# Nanobody substitutions against Schizosaccharomyces rpr2

A tryptophan, the only one in the target sequence, lies on a strand of ribonuclease P protein subunit rpr2 from Schizosaccharomyces. The site around it spans strands, loops and helices, mixing hydrophobic and charged side chains.

Target sequence: MSTKSKDQHARVSYLYQASQLLFRNVQEPTLSRHYISTAKDVSQKSVMRIHPDIKRTICKGCNSLLVPGKSCSIRFEEPSRKNPSIDRVLWICKKCAFKKRFSDKSC

Starting nanobody (VHH): QVQLVESGGGLVQAGGSLRLSCAASGRTDGINSMGWFRQAPGKEREFVAVVFWIFGSTDYAHSVKGRFTISRDNAKNTVYLQMNSLKPEDTAVYYCAVLVFLGYYEAYYYWGQGTQVTVSS

This is the structural model for those sequences.
């Protein structure tokens, strides 16, 4: 791993941690989203992978951190004739309404 | 892959307290969060409380804030829901749920079988 690559990994980690503090402690959601956007730019320019646990908690529509109960709501959809075998748990971004769906292993 | 064991449900009078517990076993590396949902007769299953593994943060449905507290056993994959000031409208089957990230592309919720909580007036 090059020195540039090590620096960029540290920068992405820092930006993500800072975005969490900005959102949760400082209540600055706009700056939090900016830090996430910057982290994605750094990752893309450096051709590096963002850790899956981090990537799954970011809204693809607006780069908000997805925090159930705060930045996103959780809904539970029952199967229906229209959607008989779909992912039943939704995280719905409060900013842009992007829906992140999660599969259910109970059938 | 992941089994959830719930306990602590029962019958209690309004204003009383109950403590639910849920332990995850099996393939538990990759837990993102654990929490509780509930379903009253004739209603959709609804979110109650969650604790996240990475940062330890907690969140609650508006209807239970201030009355319910979710906590995590630091040594185990176990969560607790302390339910205080219970109301008849809290009557429901309470389901433990865990969100597990499996590999790069897969994320699944696993569910317990549920435990009945009944609050009499």
């Amino acid at each position: 791993m090059s020195t540039k690559s090590k620096d960029q990994h540290a920068r992405v980690s820092y930006l993500y941690q800072a975005s969490q503090l900005l959102f949760r402690n400082v209540q600055e959601p706009t700056l939090s989203r900016h830090y996430i956007s910057t982290a994605k730019d750094v990752s893309q320019k450096s051709v590096m992978r963002i850790h899956p646990d981090i990537k799954r908690t970011i809204c693809k529509g607006c780069n908000s951190l997805l925090v159930p109960g705060k930045s996103c709501s959780i809904r539970f959809e029952e199967p229906s004739r229209k959607n008989p075998s779909i992912d039943r748990v939704l995280w719905i971004c409060k900013k842009c309404a992007f829906k992140k769906r999660f599969s259910d292993k109970s059938c | 892959q992941v089994q959830l064991v719930e306990s602590g449900g029962g019958l209690v009078q309004a204003g009383g307290s109950l403590r639910l517990s849920c332990a995850a076993s099996g393939r538990t590396d990759g837990i993102n969060s654990m929490g509780w949902f509930r379903q009253a007769p004739g209603k959709e299953r609804e979110f109650v409380a969650v604790v996240f593994w990475i940062f330890g943060s907690t969140d609650y449905a508006h209807s239970v804030k201030g009355r319910f507290t979710i906590s995590r056993d630091n040594a185990k994959n176990t969560v607790y829901l302390q339910m205080n000031s219970l109301k008849p409208e809290d009557t429901a089957v309470y389901y433990c749920a865990v969100l597990v990230f499996l590999g790069y592309y897969e994320a699944y919720y696993y569910w317990g079988q549920g435990t009945q909580v009944t609050v009499s007036s």

All structures and binding outcomes here come from computation, and none has been measured. Numbering is sequential along each chain and follows no antibody scheme. Each round makes substitutions in the nanobody and compares the variant with the incumbent, the best design so far.

## Round 1: Glu101 and Lys109

The CDR3 loop receives glutamate in place of Phe101 and lysine in place of Tyr109. The starting design has no reliable placement on the target, so neither old residue has known contacts.

The pair is disfavored by the calculation, and the starting design stays. The variant cannot be placed either, leaving no structural explanation.

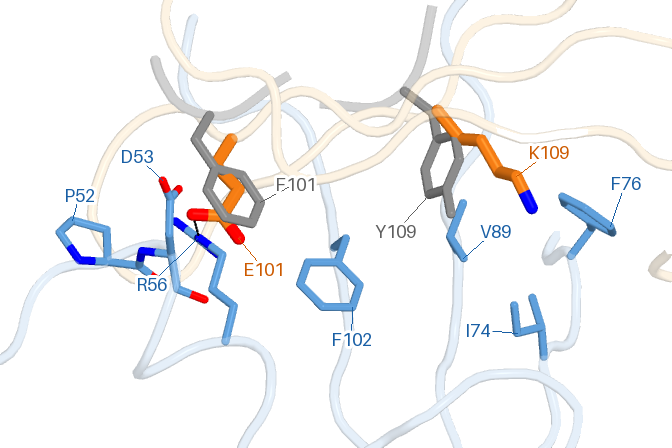
Glu101 and Lys109 near target Asp53, Arg56, Val89 and Phe102, with old side chains gray, new ones orange and target residues blue. Throughout, dashed lines are the polar contacts of just the one model drawn; the text goes by what most predictions agree on, which may be fewer bonds.

## Round 2: Phe58 and Asn59

CDR2 takes phenylalanine in place of Thr58 and asparagine in place of Asp59, again with no old contacts to go on.

Predicted affinity is higher, and both substitutions are carried forward. Asn59 hydrogen-bonds to the backbone of target Pro68 and rests against Gly69, while Phe58 makes no consistent contact. An amide can donate a hydrogen bond where a carboxylate cannot, which may help, though this round does not separate the two changes.

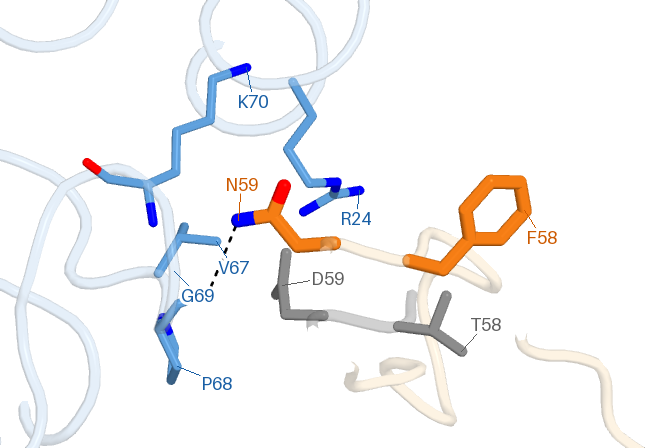
Phe58 and Asn59 with target Arg24 and the loop from Val67 to Lys70.

## Round 3: Asn108

This variant has asparagine in place of Tyr108, a CDR3 residue lying against target Ser103 and Lys105.

The modelled interaction gets much stronger, and Asn108 joins the incumbent. It touches the same residues, but the backbone of nanobody Gly103 now hydrogen-bonds to target Asp53 and Arg56, while nanobody Glu106 loses its backbone bond to Arg56. The smaller side chain probably lets the loop settle differently.

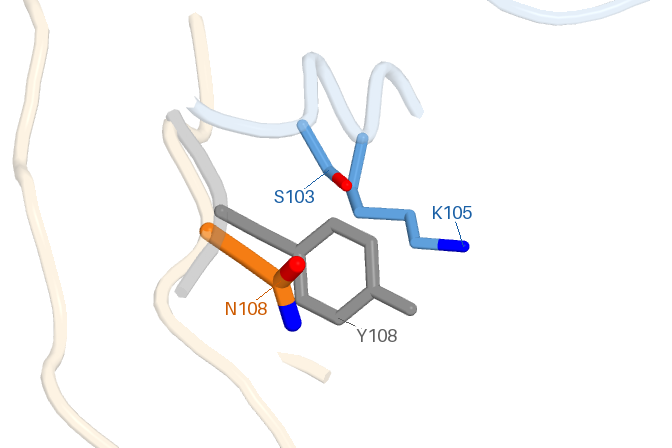
Asparagine in place of Tyr108, beside target Ser103 and Lys105.

## Round 4: Ile55

CDR2 gets isoleucine in place of Phe55, whose ring leans on target Gln20 and Arg24.

Predicted affinity is much lower, so Phe55 stays. Isoleucine reaches the same partners, yet CDR3 changes its bonding: nanobody Gly103 lets go of target Asp53, and the backbones of nanobody Tyr104 and Glu106 bond to target Arg56. A flat ring may seat CDR2 better, but the local contacts do not explain so large a drop.

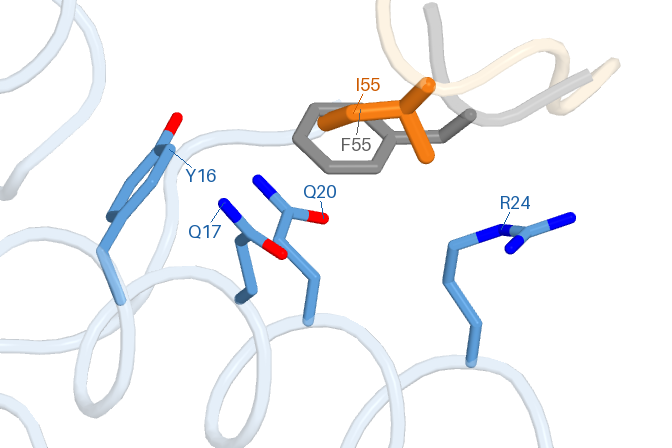
Isoleucine in place of Phe55, near target Tyr16, Gln17, Gln20 and Arg24.

## Round 5: Met50 and Lys110

Here methionine in place of Val50 accompanies lysine in place of Tyr110. Val50, in CDR2, grazes target Pro68, and Tyr110, in CDR3, lies against target Lys105.

The calculation strongly disfavors the pair, and both are dropped. The variant finds no dependable binding position. Lys110 might repel target Lys105, or the longer methionine might crowd the interface.

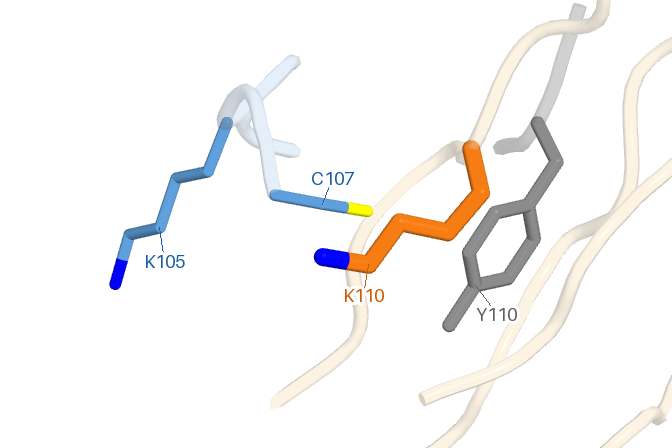
Lysine in place of Tyr110, with target Lys105 and Cys107.

## Round 6: Leu32 and Trp108

The substitutions are leucine in place of Asn32 and tryptophan in place of Asn108. Asn32, in CDR1, brushes target Thr57 and Trp91, while Asn108 contacts target Ser103 and Lys105.

The modelled interaction gets much weaker, and the incumbent holds. No trustworthy complex emerges. Restoring bulk at 108 may undo the gain of round 3, but Leu32 could also contribute.

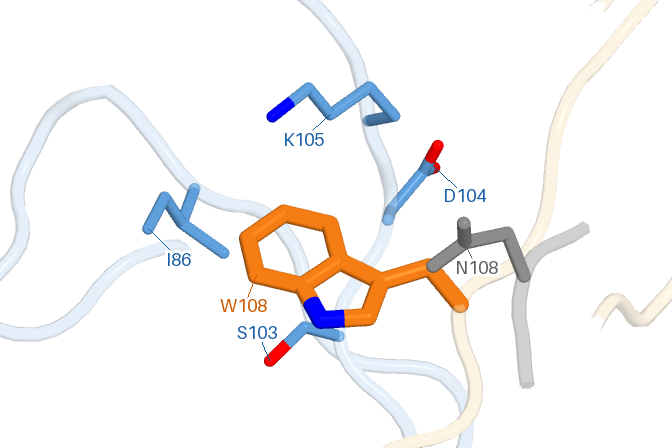
Tryptophan in place of Asn108, near target Ile86, Ser103, Asp104 and Lys105.

## Round 7: Ile105 and Gly107

CDR3 takes isoleucine in place of Tyr105, which only skims target Arg56, and glycine in place of Ala107, which nestles against target Arg56 and Phe102.

Predicted affinity falls sharply, and neither is kept. New backbone hydrogen bonds link Ile105 to target Arg56 and Gly107 to target Ser103, and nanobody Phe47 and Ile54 gain packing. However, nanobody Phe55 leaves target Arg24, Phe101 leaves target Thr57, and Gly103 loses its bond to target Asp53. Removing the alanine methyl may cost packing and loosen the loop, though its share is unknown.

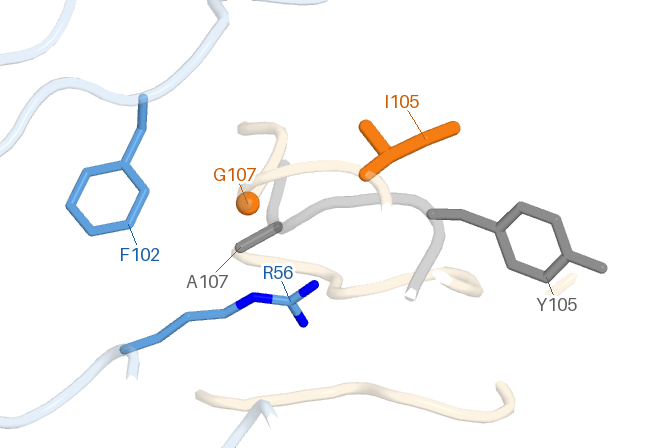
Ile105 and Gly107 with target Arg56 and Phe102.

## Round 8: Tyr101

Tyrosine in place of Phe101 adds a hydroxyl to a CDR3 ring that sits against Asp53, Arg56 and Thr57 on a target helix.

This is heavily disfavored by the calculation, and Phe101 remains. The nanobody can no longer be placed with confidence, perhaps because there is no room for a longer side chain.

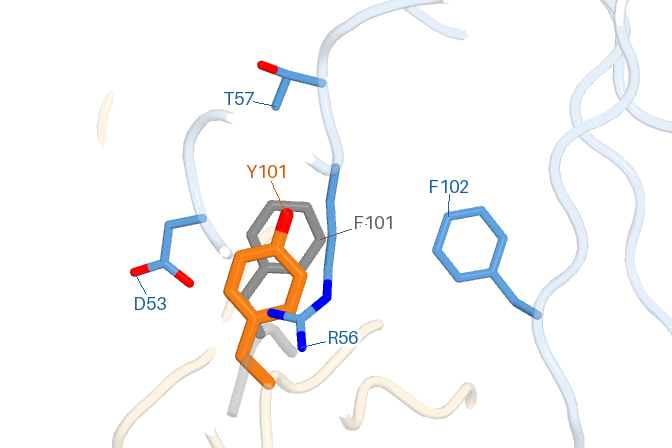
Tyrosine in place of Phe101, beside target Asp53, Arg56, Thr57 and Phe102.

## Round 9: Lys55 and Tyr101

Lysine in place of Phe55 is combined with tyrosine in place of Phe101. The old rings touch target Gln20 and Arg24, and target Asp53, Arg56 and Thr57, respectively.

The modelled interaction is far weaker, and the pair is set aside. The binding position is again uncertain. Tyr101 does this alone, so little can be learned about Lys55.

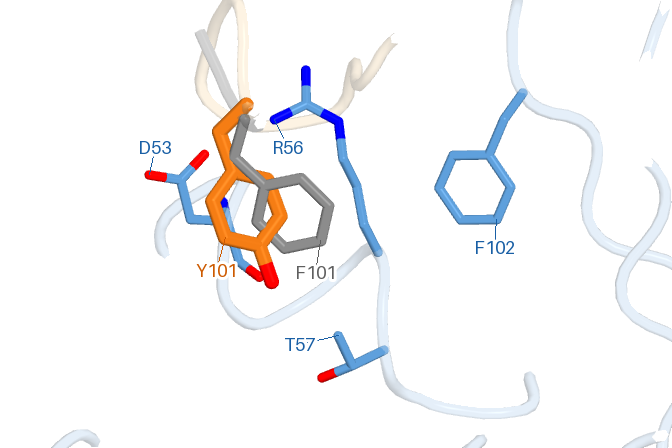
Tyrosine in place of Phe101, laid onto the earlier design's pose near target Asp53, Arg56 and Thr57.

## Round 10: Trp108

Tryptophan in place of Asn108 now appears by itself, at the position touching target Ser103 and Lys105.

Predicted affinity is lower, and Asn108 is retained. The indole additionally reaches target Asp104, and the backbone of nanobody Tyr104 bonds to target Arg56, but nanobody Gly103 loses both bonds gained in round 3. A large ring here seems to disturb the rest of the loop. The steeper fall in round 6 suggests that Leu32 adds a cost there.

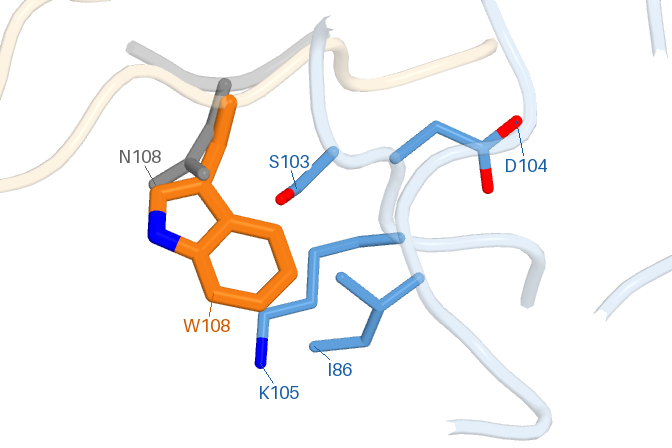
Tryptophan in place of Asn108, with target Ile86 and Ser103 to Lys105.

## Round 11: Asp59

Aspartate in place of Asn59 restores the starting residue where the amide bonds to the backbone of target Pro68 and touches Gly69.

The calculation disfavors this by a wide margin, so Asn59 stays. The complex is no longer well defined. The two side chains are nearly the same shape, which points to the added charge or the lost hydrogen-bond donor.

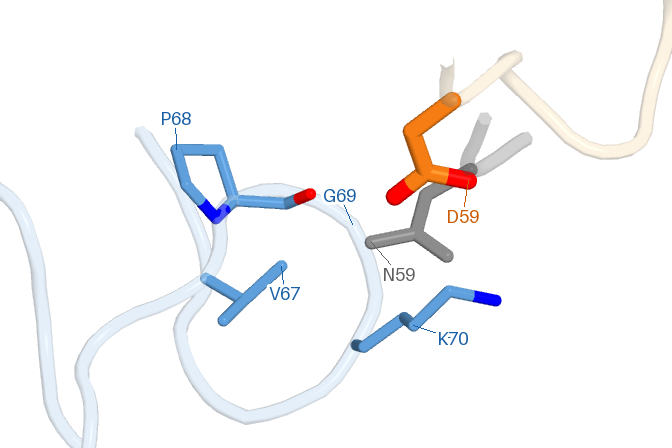
Aspartate in place of Asn59, by target Val67, Pro68, Gly69 and Lys70.

## Round 12: Asn101

Asparagine in place of Phe101 puts a small amide where the ring contacts target Asp53, Arg56 and Thr57.

The modelled interaction gets stronger, and this variant becomes the incumbent. Asn101 hydrogen-bonds to target Asp53 and Arg56, nanobody Asn32 also bonds to Asp53, and nanobody Phe47 meets target Pro68. In exchange, nanobody Phe52 leaves target Val67, and Phe55 leaves target Gln20 and Arg24. A compact group that both donates and accepts hydrogen bonds appears to suit this oppositely charged pair better than either ring.

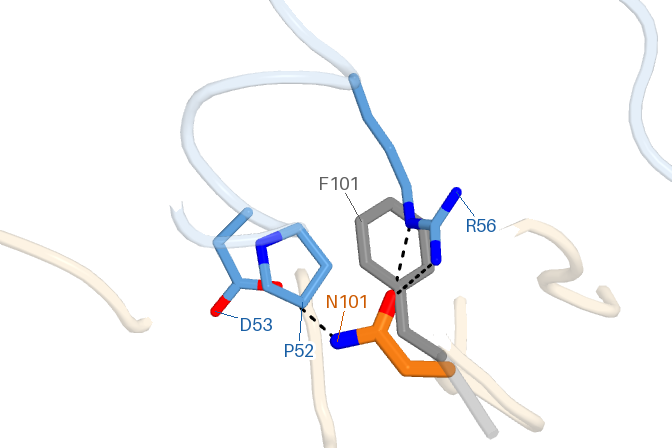
Asparagine in place of Phe101, with the old binder laid onto the new pose near target Pro52, Asp53 and Arg56.

## Round 13: Ser104

CDR3 carries serine in place of Tyr104. The tyrosine lies against target Arg49, Pro52 and Lys55 and hydrogen-bonds to the Ile50 backbone, while its own backbone bonds to Lys55 and Arg56.

Predicted affinity is lower, and Tyr104 is kept. Serine makes only glancing contact with target Arg49, Pro52, Lys55 and Arg56, and nanobody Ile54 parts from target Ile54. Serine is probably too short to replace the ring's packing or the reach of its hydroxyl.

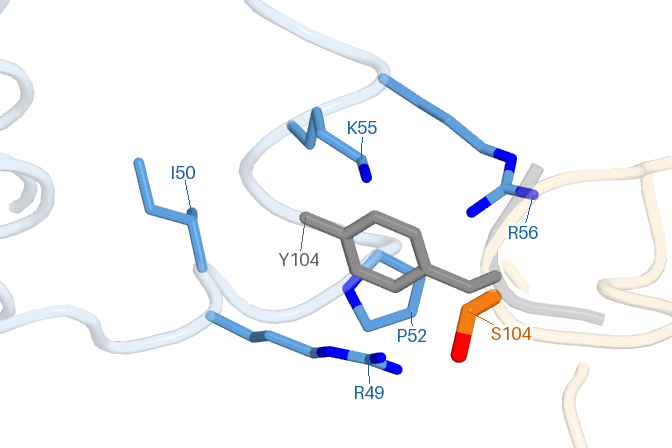
Serine in place of Tyr104, with target Arg49, Ile50, Pro52, Lys55 and Arg56.

## Round 14: Ser108

Next comes serine in place of Asn108, which in the current incumbent hydrogen-bonds to target Ser103 and the backbones of Asp104 and Lys105.

Predicted affinity is essentially unchanged, and the incumbent keeps Asn108. Serine bonds to the backbones of target Ser103 and Lys105. Elsewhere, nanobody Glu106 forms a salt bridge with target Lys105, Leu102 touches that lysine, and Tyr105 bonds to target Arg49, while nanobody Tyr109 leaves target Asp104. Either small polar residue seems to serve.

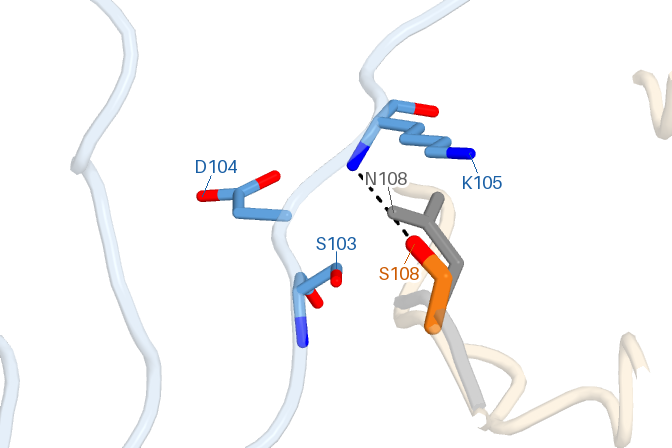
Serine in place of Asn108, beside target Ser103, Asp104 and Lys105.

## Round 15: Leu109

This round tests leucine in place of Tyr109. The CDR3 tyrosine rests on target Val89, Phe102 and Asp104, hydrogen-bonds to Trp91, and pairs its backbone with that of Ser103.

The modelled interaction weakens greatly, and leucine is discarded. No reliable docking remains. Leucine is hydrophobic but lacks both the flat ring and the hydroxyl, which likely anchor the loop on these strands.

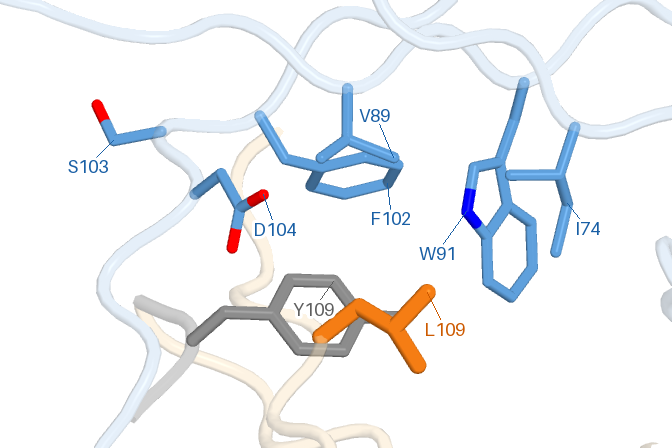
Leucine in place of Tyr109, among target Val89, Trp91, Phe102, Ser103 and Asp104.

## Round 16: Glu103

Glutamate in place of Gly103 adds a side chain to a CDR3 residue whose backbone hydrogen-bonds to target Arg56.

The change is strongly disfavored by the calculation, and Gly103 stays. The variant has no settled position on the target. Glycine allows backbone angles that other residues resist, and the loop may need them.

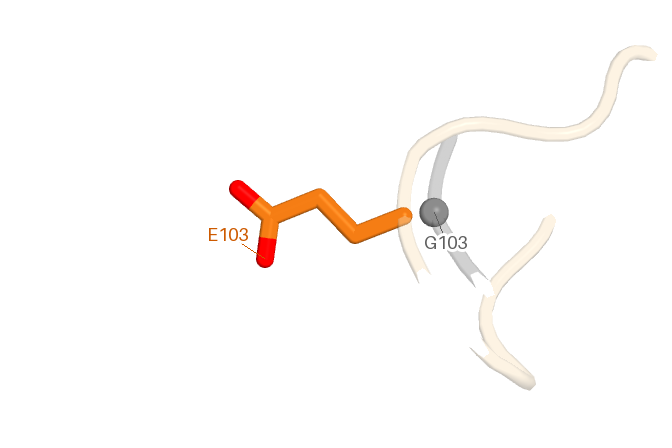
Glutamate in place of Gly103, laid onto the earlier design's pose, with no target residue close enough to draw.

## Round 17: Asp59 and Phe109

The variant has aspartate in place of Asn59 and phenylalanine in place of Tyr109. Asn59 now bonds to target Arg24 and touches Val67, while Tyr109 makes the contacts given in round 15, including the bond to target Trp91.

Predicted affinity is far lower, and neither is adopted. The nanobody's placement becomes uncertain, as with Asp59 alone in round 11. Even a nearby arginine does not appear to make aspartate suitable, and the effect of Phe109 is obscured.

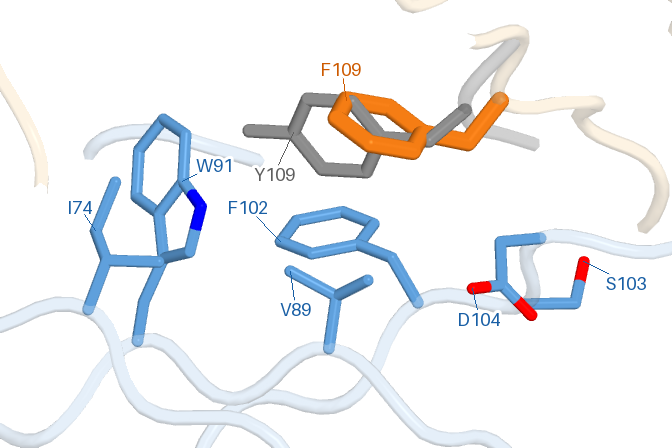
Phenylalanine in place of Tyr109, laid onto the earlier design's pose near target Val89, Trp91 and Phe102.

## Round 18: Tyr52 and Phe109

Tyrosine in place of Phe52 adds a hydroxyl, and phenylalanine in place of Tyr109 removes one. Phe52, in CDR2, contacts target Thr57, Pro68 and Trp91, the last also being the hydrogen-bond partner of Tyr109.

The modelled interaction gets weaker, leaving the incumbent unchanged. Phe109 keeps its packing and backbone pairing but loses the bond to target Trp91. Tyr52 touches only Trp91, and nanobody Lys65 comes close to the like-charged target Lys70. Any of these could contribute.

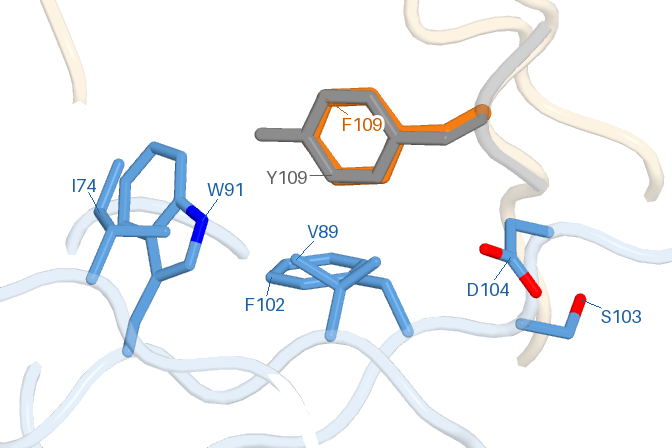
Phenylalanine in place of Tyr109, with target Val89, Trp91, Phe102, Ser103 and Asp104.

## Round 19: Tyr52 and Met103

Tyrosine in place of Phe52 is paired with methionine in place of Gly103. Phe52 lies against target Thr57, Pro68 and Trp91, and the Gly103 backbone bonds to target Arg56.

The calculation strongly disfavors the pair, and the incumbent stands. Tyr52 retains only target Pro68, and Met103 has no lasting contact. Nanobody Tyr104 loses target Arg49 and Ile50, the two Ile54 residues separate, and nanobody Lys65 again nears target Lys70. Nanobody Leu99 reaching target Trp91 and Tyr105 bonding to target Ile50 do not compensate. Together with round 16, this suggests that a side chain at 103 distorts the loop, although Tyr52 may share the cost.

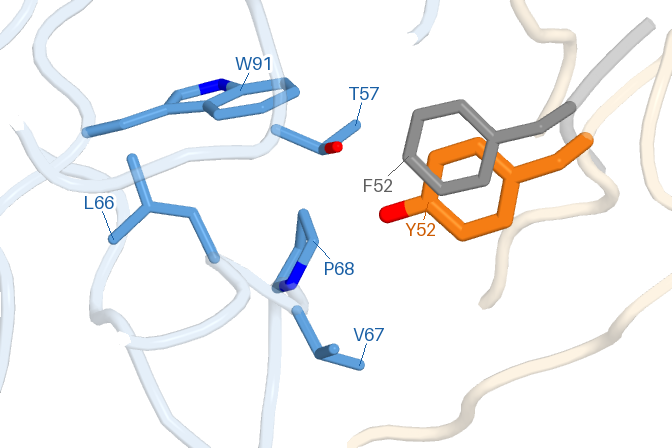
Tyrosine in place of Phe52, near target Thr57, Val67, Pro68 and Trp91.

## The resulting design

The best design is the incumbent from round 12, carrying Phe58, Asn59, Asn101 and Asn108. Its predicted affinity is much higher than the starting design's, and its interface is modelled with confidence.

Final nanobody: QVQLVESGGGLVQAGGSLRLSCAASGRTDGINSMGWFRQAPGKEREFVAVVFWIFGSFNYAHSVKGRFTISRDNAKNTVYLQMNSLKPEDTAVYYCAVLVNLGYYEANYYWGQGTQVTVSS

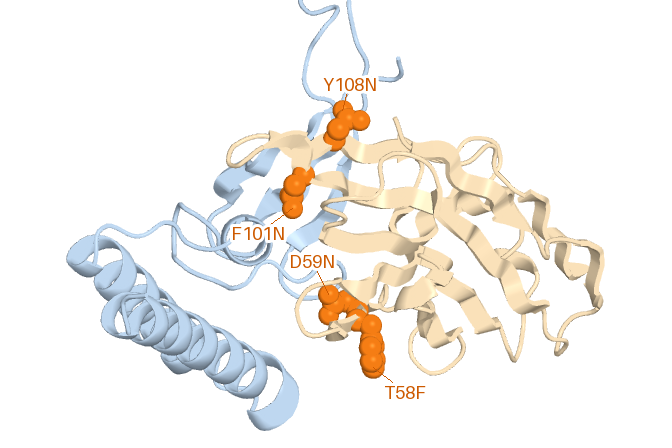
The whole final complex, with the target pale blue, the nanobody pale orange and side chains that differ from the start as orange spheres.

## What the predictions favor against rpr2

CDR3 carries much of the modelled interface. Facing target Asp53 and Arg56, the predictions favor a compact neutral amide at nanobody position 101, glycine at 103 and tyrosine at 104, whose ring extends over target Arg49, Pro52 and Lys55. They favor tyrosine at 109, against target Val89, Trp91 and Phe102, and a small polar residue, asparagine or serine, at 108 beside target Ser103 to Lys105.

In CDR2, they prefer asparagine at 59, near target Arg24 and Val67, and phenylalanine at 55, which ends up against target Tyr16, Gln17 and Ile54. Phe52 is also retained, though its replacement is only tested in pairs. Framework residues Phe37, Arg45, Phe47 and Trp111 cover the target strand bearing Ile74 and Phe76, but are never varied.

The calculations argue against large rings at 108, tyrosine at 101, aspartate at 59, a side chain at 103, and the loss of the ring at 55, 104 or 109.